The target was a DUF2796 domain-containing protein from Gammaproteobacteria, possibly a single domain of the full protein. The binding site lay almost entirely on its β-strands, and the binder was a nanobody. Every structure and outcome described here was predicted from models of the two proteins together, not measured.

Target sequence: MNSKHFAMLLLVPLATVALTPANGADESPPPSAASLKVTDRGPLIFIEFQAPVEAIAGASEGKLEGAAALEIAEGIIKKLRKIRPANTSSRAQCKILSGEAEARPSEDEEGDHRVDVMGMWVMECQKPPLLKYLDISLFKAMPAVNAIDAYYFSDTAQIFKRLTPASKRLSW

Starting nanobody: EVQLVESGGGLVQAGGSLRLSCVASGITISLSPMAWYRQPPGNERDWVATILEENPFYADSVKGRFTVSRDNAKNTLYLQMNSLEPEDTATYYCWDPDKNIWGQGTLVTVSS

Predicted complex (target, then binder):
Amino acid sequence: MNSKHFAMLLLVPLATVALTPANGADESPPPSAASLKVTDRGPLIFIEFQAPVEAIAGASEGKLEGAAALEIAEGIIKKLRKIRPANTSSRAQCKILSGEAEARPSEDEEGDHRVDVMGMWVMECQKPPLLKYLDISLFKAMPAVNAIDAYYFSDTAQIFKRLTPASKRLSW
Amino acid sequence: EVQLVESGGGLVQAGGSLRLSCVASGITISLSPMAWYRQPPGNERDWVATILEENPFYADSVKGRFTVSRDNAKNTLYLQMNSLEPEDTATYYCWDPDKNIWGQGTLVTVSS
């Protein structure tokens, strides 16, 4: 009888790689240029969007400065002032109380001037405990934006999710 | 004791201005949200303005006329009210939503 059960087991030396990221990072995805901050304070929900004009205008624009950046920003701002930024469950009975959008000057990593677009909304919910998610609806206004880094803050939770046009729900 | 105390209300003619103050004691107002609400006579309390970090938010009815600000050194929230209208007549309250603390209110009356 041929014994075929003797497989030579090569012991691979155990690598003693200690992952000790004191200031190091887990391999997180790179930050998106577009961000969304949701601050939940009971009946009031604050929604803040920010992105550089270049990220909203798309790859072909490169670095935008001066009058060209402001013209593109004004077009985006008009859209953001009219948009509903998110959909919610009707059970939470939420209404948009206010929405604003503006252009803000800023600097990139090289210290060069750029223009950011800000969107800011206040929502009021009559039944705050029933609000469990936001379905972000901002992507339609900004077709060149493929991802939004979304942050949610409440007294009980801090949540991060990268949103995409295919996955636009921020849940908590 | 933790308190928010509003002041600066009074009687003013339409088109006039007032500045409301909300002094915090027993807590430090910070970069967290601070809000102004108002209650018109015989009506529910309505949101007026909030400052979230450095970002102000306003009800549509007061945009361009009211300015919310804070002075961290004085631990004080402000509401500058310009171009006042009779419809702005209300008791004005400040609110710290993080601590869920309301002030006692200050009455603003705008005469025509």
């Amino acid at each position: 009888m041929n014994s075929k059960h003797f497989a030579m087991l090569l012991l691979v030396p155990l690598a003693t790689v200690a992952l000790t990221p004191a200031n190091g990072a887990d391999e997180s995805p790179p930050p998106s240029a577009a961000s969304l901050k949701v601050t939940d304070r009971g009946p009031l929900i604050f929604i803040e969007f920010q992105a550089p004009v270049e990220a909203i205008a798309g790859a072909s624009e490169g670095k935008l400065e001066g009058a060209a950046a402001l013209e593109i920003a004004e077009g985006i701002i008009k859209k953001l002032r009219k948009i509903r930024p998110a959909n919610t469950s009707s059970r939470a009975q939420c209404k948009i109380l206010s929405g604003e959008a503006e252009a803000r000057p800023s600097e990139d990593e090289e210290g060069d001037h750029r223009v950011d677009v800000m969107g800011m909304w206040v929502m009021e919910c009559q039944k705050p405990p029933l609000l469990k998610y936001l379905d972000i609806s901002l992507f339609k206004a900004m077709p060149a934006v493929n991802a939004i880094d979304a942050y949610y803050f409440s007294d009980t939770a801090q949540i991060f999710k990268r949103l995409t046009p295919a996955s636009k729900r921020l849940s908590w | 004791e933790v308190q928010l105390v509003e002041s600066g209300g009074g009687l003013v003619q339409a088109g006039g201005s007032l500045r409301l103050s909300c002094v915090a004691s027993g807590i430090t107002i910070s970069l967290s949200p601070m809000a102004w609400y108002r209650q018109p006579p015989g009506n529910e309390r309505d949101w007026v303005a909030t400052i979230l970090e450095e970002n102000p938010f306003y009800a549509d009815s007061v945009k361009g006329r009211f300015t919310v600000s804070r002075d961290n050194a004085k631990n004080t929230l402000y509401l500058q009210m310009n171009s006042l209208e009779p419809e702005d007549t209300a008791t004005y309250y400040c609110w710290d939503p993080d601590k869920n603390i309301w002030g006692q209110g200050t009455l603003v009356t705008v005469s025509s």

Residues are numbered sequentially along each chain, without an antibody numbering scheme. The site combined nonpolar target residues, including Leu44, Phe46, Leu97, Met120 and Val122, with charged ones, including Lys37, Arg41, Glu48 and Glu100. Each round edited the best nanobody so far, the current lead, and was compared with it.

The first round combined F57H and D98S. In CDR2, Phe57 had packed against target Phe46, Glu48, Met120, Trp121 and Val122, while Asp98 in CDR3 had formed a salt bridge with target Arg41. The modelled interface deteriorated sharply, leaving no reliable binding pose. Putting a more polar ring on a largely nonpolar patch and removing a charge pair could both have hurt, and their effects could not be separated.

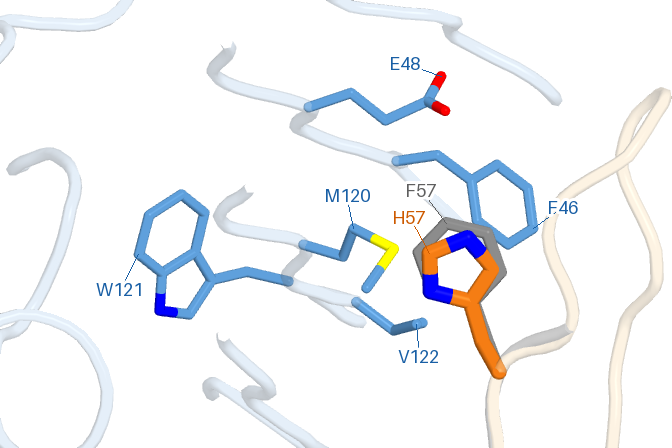
F57H overlaid on the earlier pose near target Phe46, Met120 and Val122, with the old side chain gray, the new one orange and target residues blue. In every panel, a dashed line is a polar contact in that particular model; some don't hold up in repeat predictions, and the text doesn't count them.

Next came L52P, at a CDR2 leucine that rested on target Thr39 and Phe46. A large deterioration followed, and the nanobody could not be placed with confidence. Proline has less reach than leucine and restricts the backbone, so it may have disturbed both packing and loop shape.

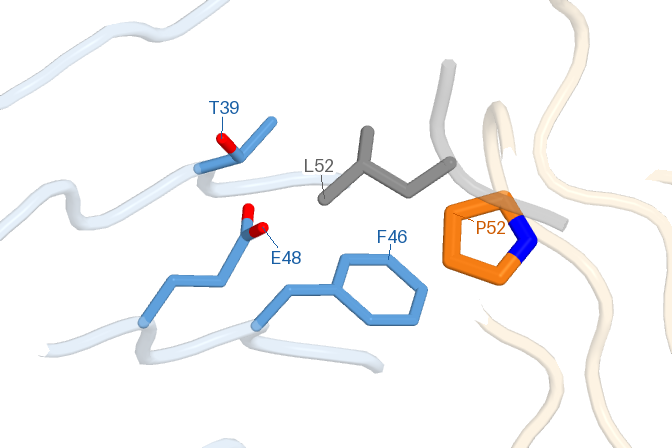
L52P beside target Thr39, Phe46 and Glu48.

P97Y replaced a CDR3 proline that lay against target Arg41. The modelled interface held about level, and the edit was not kept. The tyrosine touched both Arg41 and Phe46 on the target, so there seemed to be room for a ring, though the added contact brought no clear benefit.

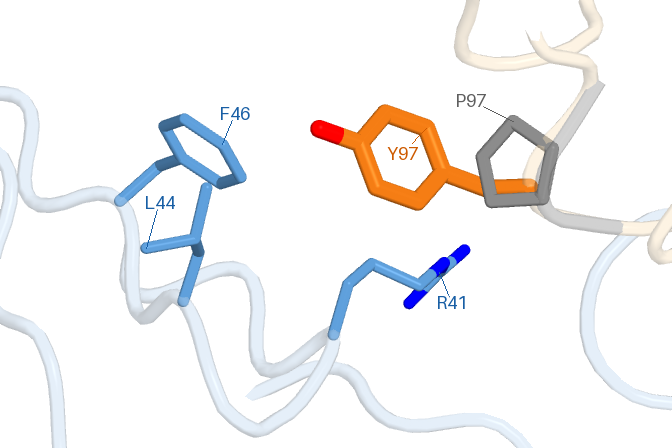
P97Y near target Arg41, Leu44 and Phe46, with the old binder overlaid on the new pose.

The fourth round paired P33S, at a CDR1 proline touching target Arg41, with L52R, at the leucine on target Thr39 and Phe46. The modelled interface deteriorated greatly and no dependable pose emerged. An arginine could have been repelled by target Lys37 and Arg41, but the serine may also have contributed.

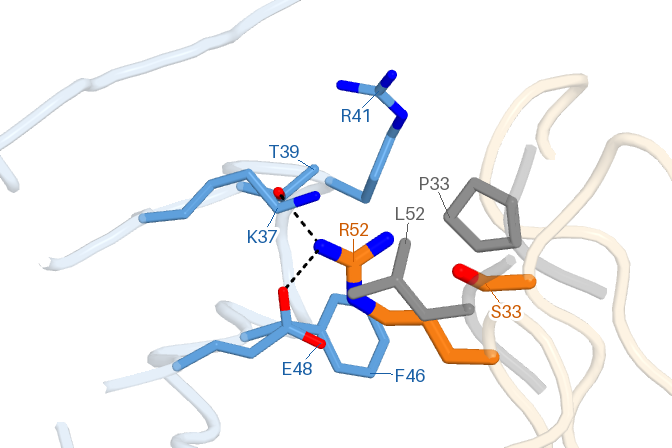
L52R and P33S with target Lys37, Thr39, Arg41 and Phe46.

D98L changed the aspartate that packed and paired with target Arg41. This time the modelled interface deteriorated plainly. Leucine still lay against the arginine, and binder Pro33 and Pro97 gained packing, but the salt bridge was gone and two other contacts loosened. Nonpolar contact apparently could not stand in for the charge pair.

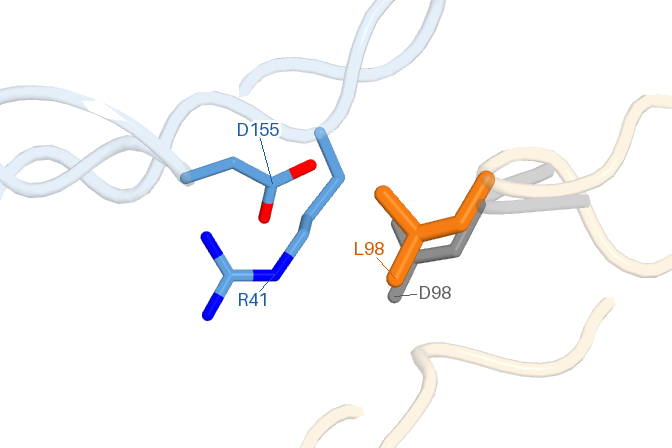
D98L near target Arg41 and Asp155, with the old binder overlaid on the new pose.

L52N returned to the leucine covering target Thr39 and Phe46. The result was a steep deterioration. Asparagine only grazed those residues and target Glu48. Although it branches much as leucine does, its polar amide was probably a poor cover for an aromatic ring.

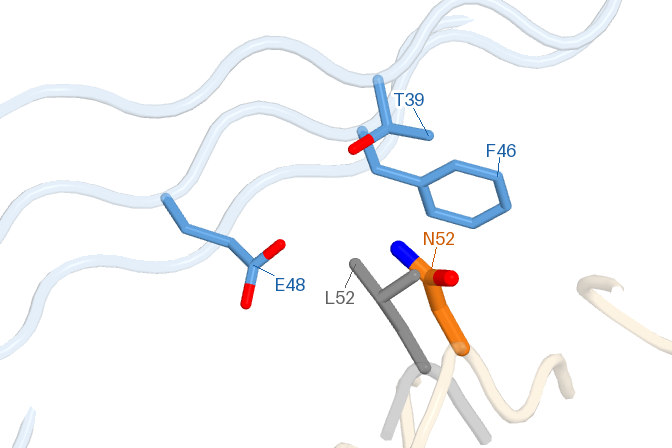
L52N facing target Thr39, Phe46 and Glu48.

The seventh round made L52V and D98N, altering the packing on target Thr39 and Phe46 and the salt bridge to target Arg41. The modelled interface deteriorated severely, with no trustworthy pose. Both edits look conservative, yet valine shortens the reach and asparagine removes the charge. Either or both could have been responsible.

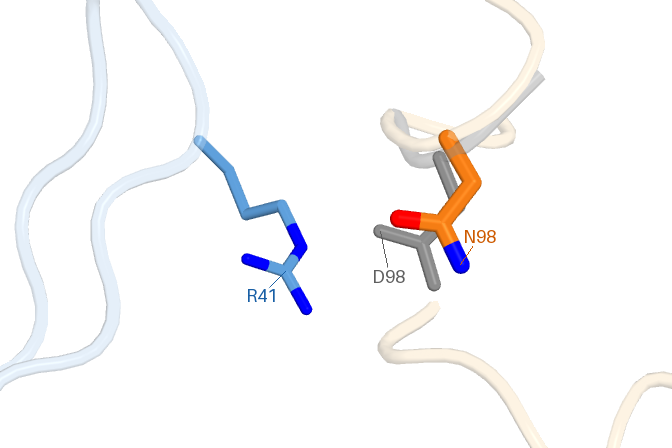
D98N overlaid on the earlier pose beside target Arg41.

A59L and P97I followed. Ala59 in CDR2 had made no consistent contact, and Pro97 had leaned on target Arg41. The modelled interface improved, and this variant became the current lead. Leu59 brushed target Leu97, while Ile97 lightly touched target Arg41 and Leu44. Extra nonpolar surface may have helped, but such faint contacts explained little, and neither edit could be credited alone.

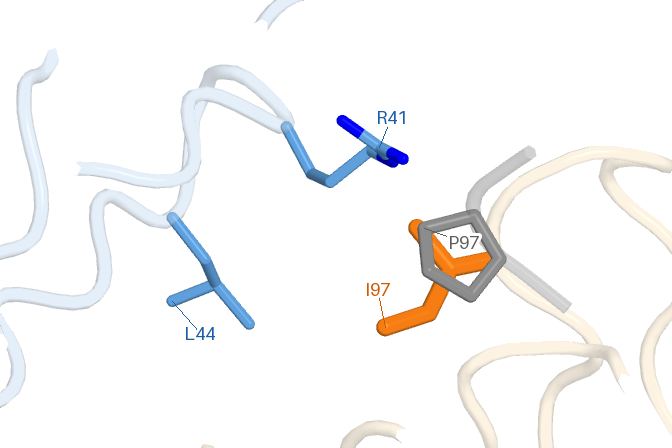
P97I next to target Arg41 and Leu44.

On that lead, T50Q and D98Q changed a CDR2 threonine packed on target Phe46 and the aspartate paired with target Arg41. The modelled interface deteriorated heavily. The nanobody adopted a different pose, with Gln50 against target Glu100 and Gln98 against target Leu44. Losing both original contacts may have let it shift.

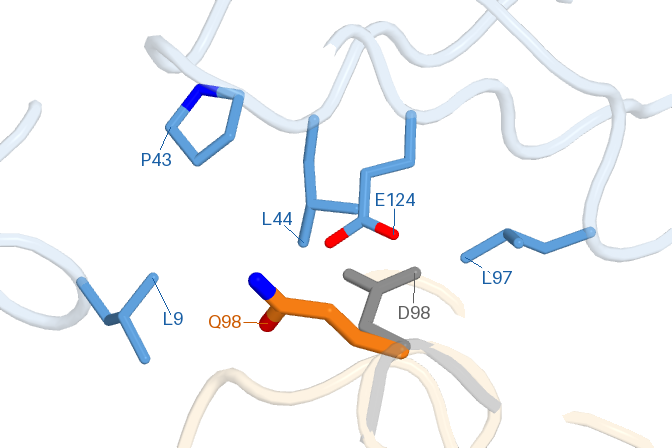
D98Q with target Pro43, Leu44, Leu97 and Glu124, the old binder overlaid on the new pose.

L52Q put glutamine where leucine had spanned target Thr39 and Phe46. Deterioration was again large. Glutamine kept contact with Phe46 but missed Thr39, and binder Phe57 came away from target Glu48. A longer amide seemed no better suited to this spot than a short one.

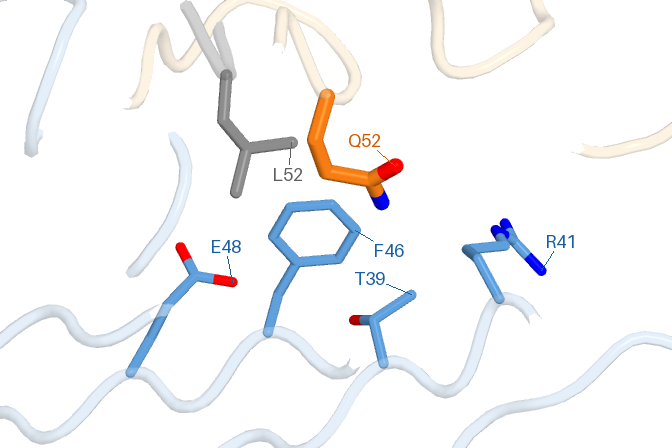
L52Q among target Thr39, Arg41, Phe46 and Glu48.

Y58H altered a CDR2 tyrosine that made a backbone hydrogen bond to target Ser98. With this edit the modelled interface improved, and histidine was carried forward. That bond remained. Binder Asp60 gained packing on target Ser98 and a hydrogen bond to the backbone of target Gly99, and binder Trp47 reached target Leu44, although binder Lys63 lost its bond to Ser98. The benefit was probably indirect, with the smaller ring letting neighbouring residues settle closer.

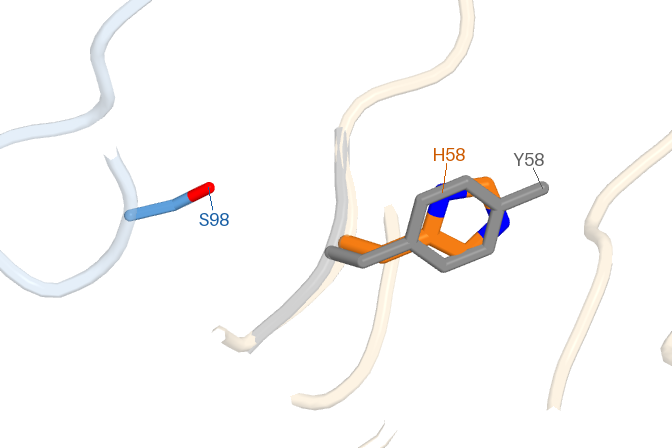
Y58H alongside target Ser98.

The twelfth round joined L52N to D98E. Leu52 had covered target Thr39 and Phe46, and Asp98 had paired with target Arg41 while lying near the like-charged target Asp155. The modelled interface deteriorated markedly. Glu98 preserved the salt bridge, but Asn52 touched only Phe46, and binder Asp60 lost its recent gains. Since L52N had been costly alone, it was the likelier cause, leaving glutamate's own effect unknown.

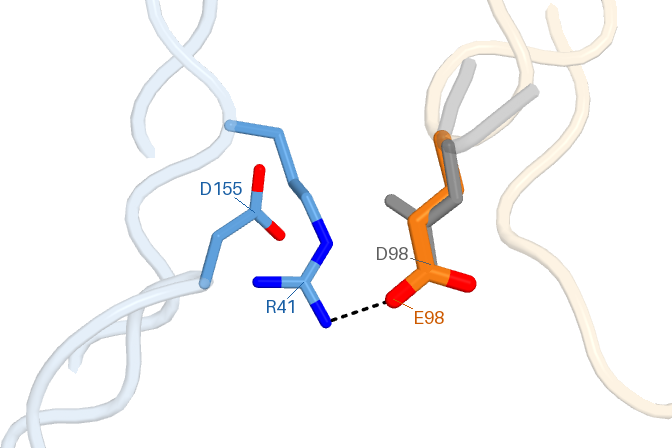
D98E with target Arg41 and Asp155.

D98P then changed only the aspartate near target Arg41 and Asp155. The modelled interface clearly deteriorated. Proline made no lasting contact with the target. As with leucine here, the result suggested that the salt bridge was worth more than any relief from repulsion by Asp155.

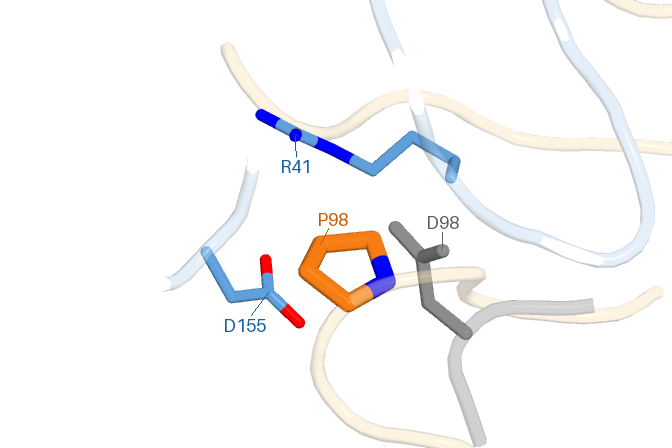
D98P near target Arg41 and Asp155.

L52Y offered an aromatic ring in place of the leucine on target Thr39 and Phe46. The modelled interface deteriorated by a wide margin, even though tyrosine packed on both and hydrogen-bonded to Thr39. Binder Asn55 and Phe57 lost their contacts with target Glu48, and binder Glu53 moved close to that like charge. The bulkier ring probably displaced its CDR2 neighbours.

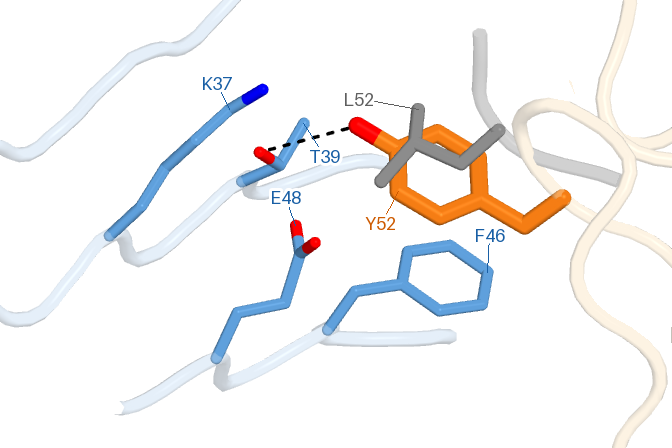
L52Y with target Lys37, Thr39, Phe46 and Glu48.

N55K replaced a CDR2 asparagine that hydrogen-bonded to target Glu48. Here the modelled interface improved, giving a new current lead. Lysine formed a salt bridge with Glu48, which apparently outweighed its closeness to target Lys37. Hydrogen bonds also appeared from binder Tyr37 to target Glu124 and from binder Lys63 to target Ser98.

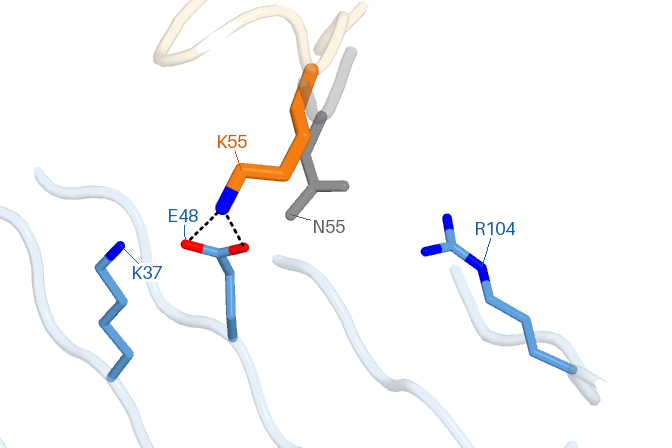
N55K amid target Lys37, Glu48 and Arg104.

E53I and L59Y were tried together. Binder Glu53 had formed a salt bridge with target Lys37, and binder Leu59 by now packed on target Leu97. The modelled interface deteriorated drastically, and no convincing pose remained. The lost charge pair and crowding by tyrosine were both plausible causes.

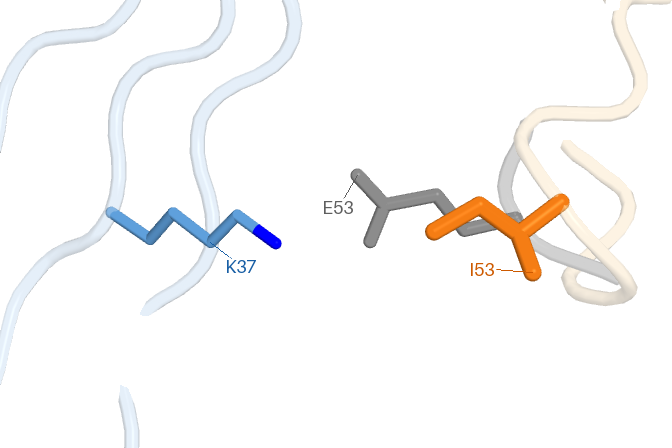
E53I overlaid on the earlier pose beside target Lys37.

L59A and I97P restored two starting residues, replacing side chains that packed on target Leu97 and Arg41, respectively. The modelled interface deteriorated strongly. Ala59 lost steady contact and Pro97 only skimmed Arg41. Binder Asp60 also lost its backbone hydrogen bond with target Leu97 and its contacts with target Ser98 and Gly99. Leu59 may have held its neighbour in place, though the two positions had again changed together.

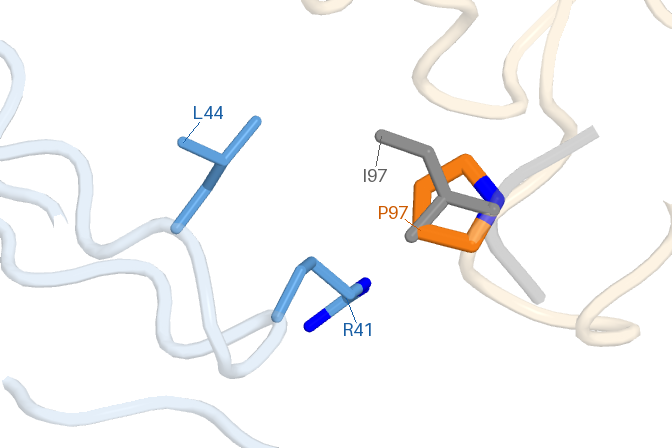
I97P beside target Arg41 and Leu44.

W95Y changed a CDR3 tryptophan resting on target Pro43. The modelled interface was essentially unchanged, so the current lead stayed. Tyrosine made no stable contact, and the bond from binder Tyr37 to target Glu124 disappeared, suggesting that neither interaction contributed much.

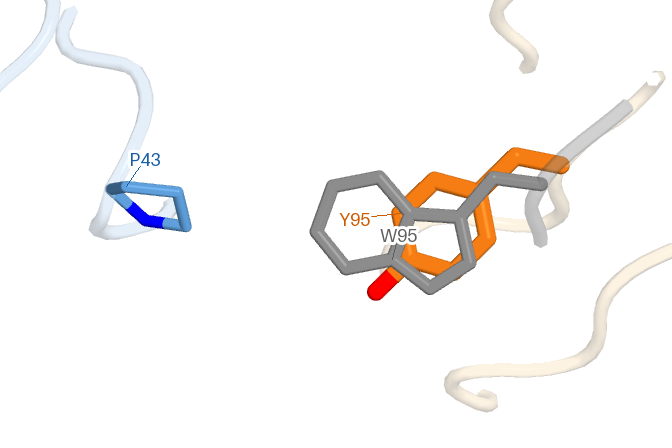
W95Y next to target Pro43.

The best design overall carried N55K, Y58H, A59L and P97I. Its interface was confidently predicted and greatly improved over the starting model.

Final nanobody: EVQLVESGGGLVQAGGSLRLSCVASGITISLSPMAWYRQPPGNERDWVATILEEKPFHLDSVKGRFTVSRDNAKNTLYLQMNSLEPEDTATYYCWDIDKNIWGQGTLVTVSS

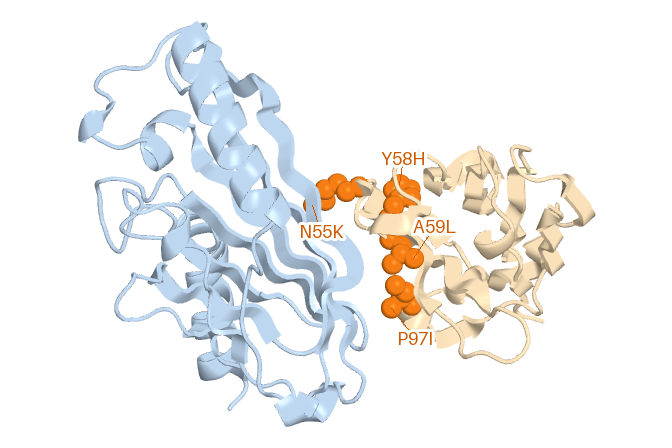
The whole final complex, with the target pale blue, the binder pale orange and side chains that differ from the start as orange spheres.

For this target, the predictions favored a nonpolar centre supplied mainly by CDR2, with complementary charges around it. Binder Leu52, on target Thr39 and Phe46, appeared to need a close match in both shape and nonpolar character, since proline, asparagine, glutamine and tyrosine were each very costly alone. Binder Thr50, Phe57 and Trp47 extended the packing across target Phe46, Met120, Val122 and Leu97, although their individual contributions were never isolated.

Among the charges, the models favored an acid at binder position 98 for target Arg41 and lysine at 55 for target Glu48. Binder Glu53 and Lys63 paired with target Lys37 and Glu100, with less evidence for their importance. Histidine was preferred to tyrosine at binder position 58, and leucine at 59 with isoleucine at 97 was favored as a pair, in a design where binder Asp60 lay against target Leu97, Ser98 and Gly99. Binder position 95 tolerated tyrosine as well as tryptophan. The predictions argued most clearly against polar, rigid or oversized replacements for binder Leu52, and against giving up the charge at 98 for a nonpolar side chain.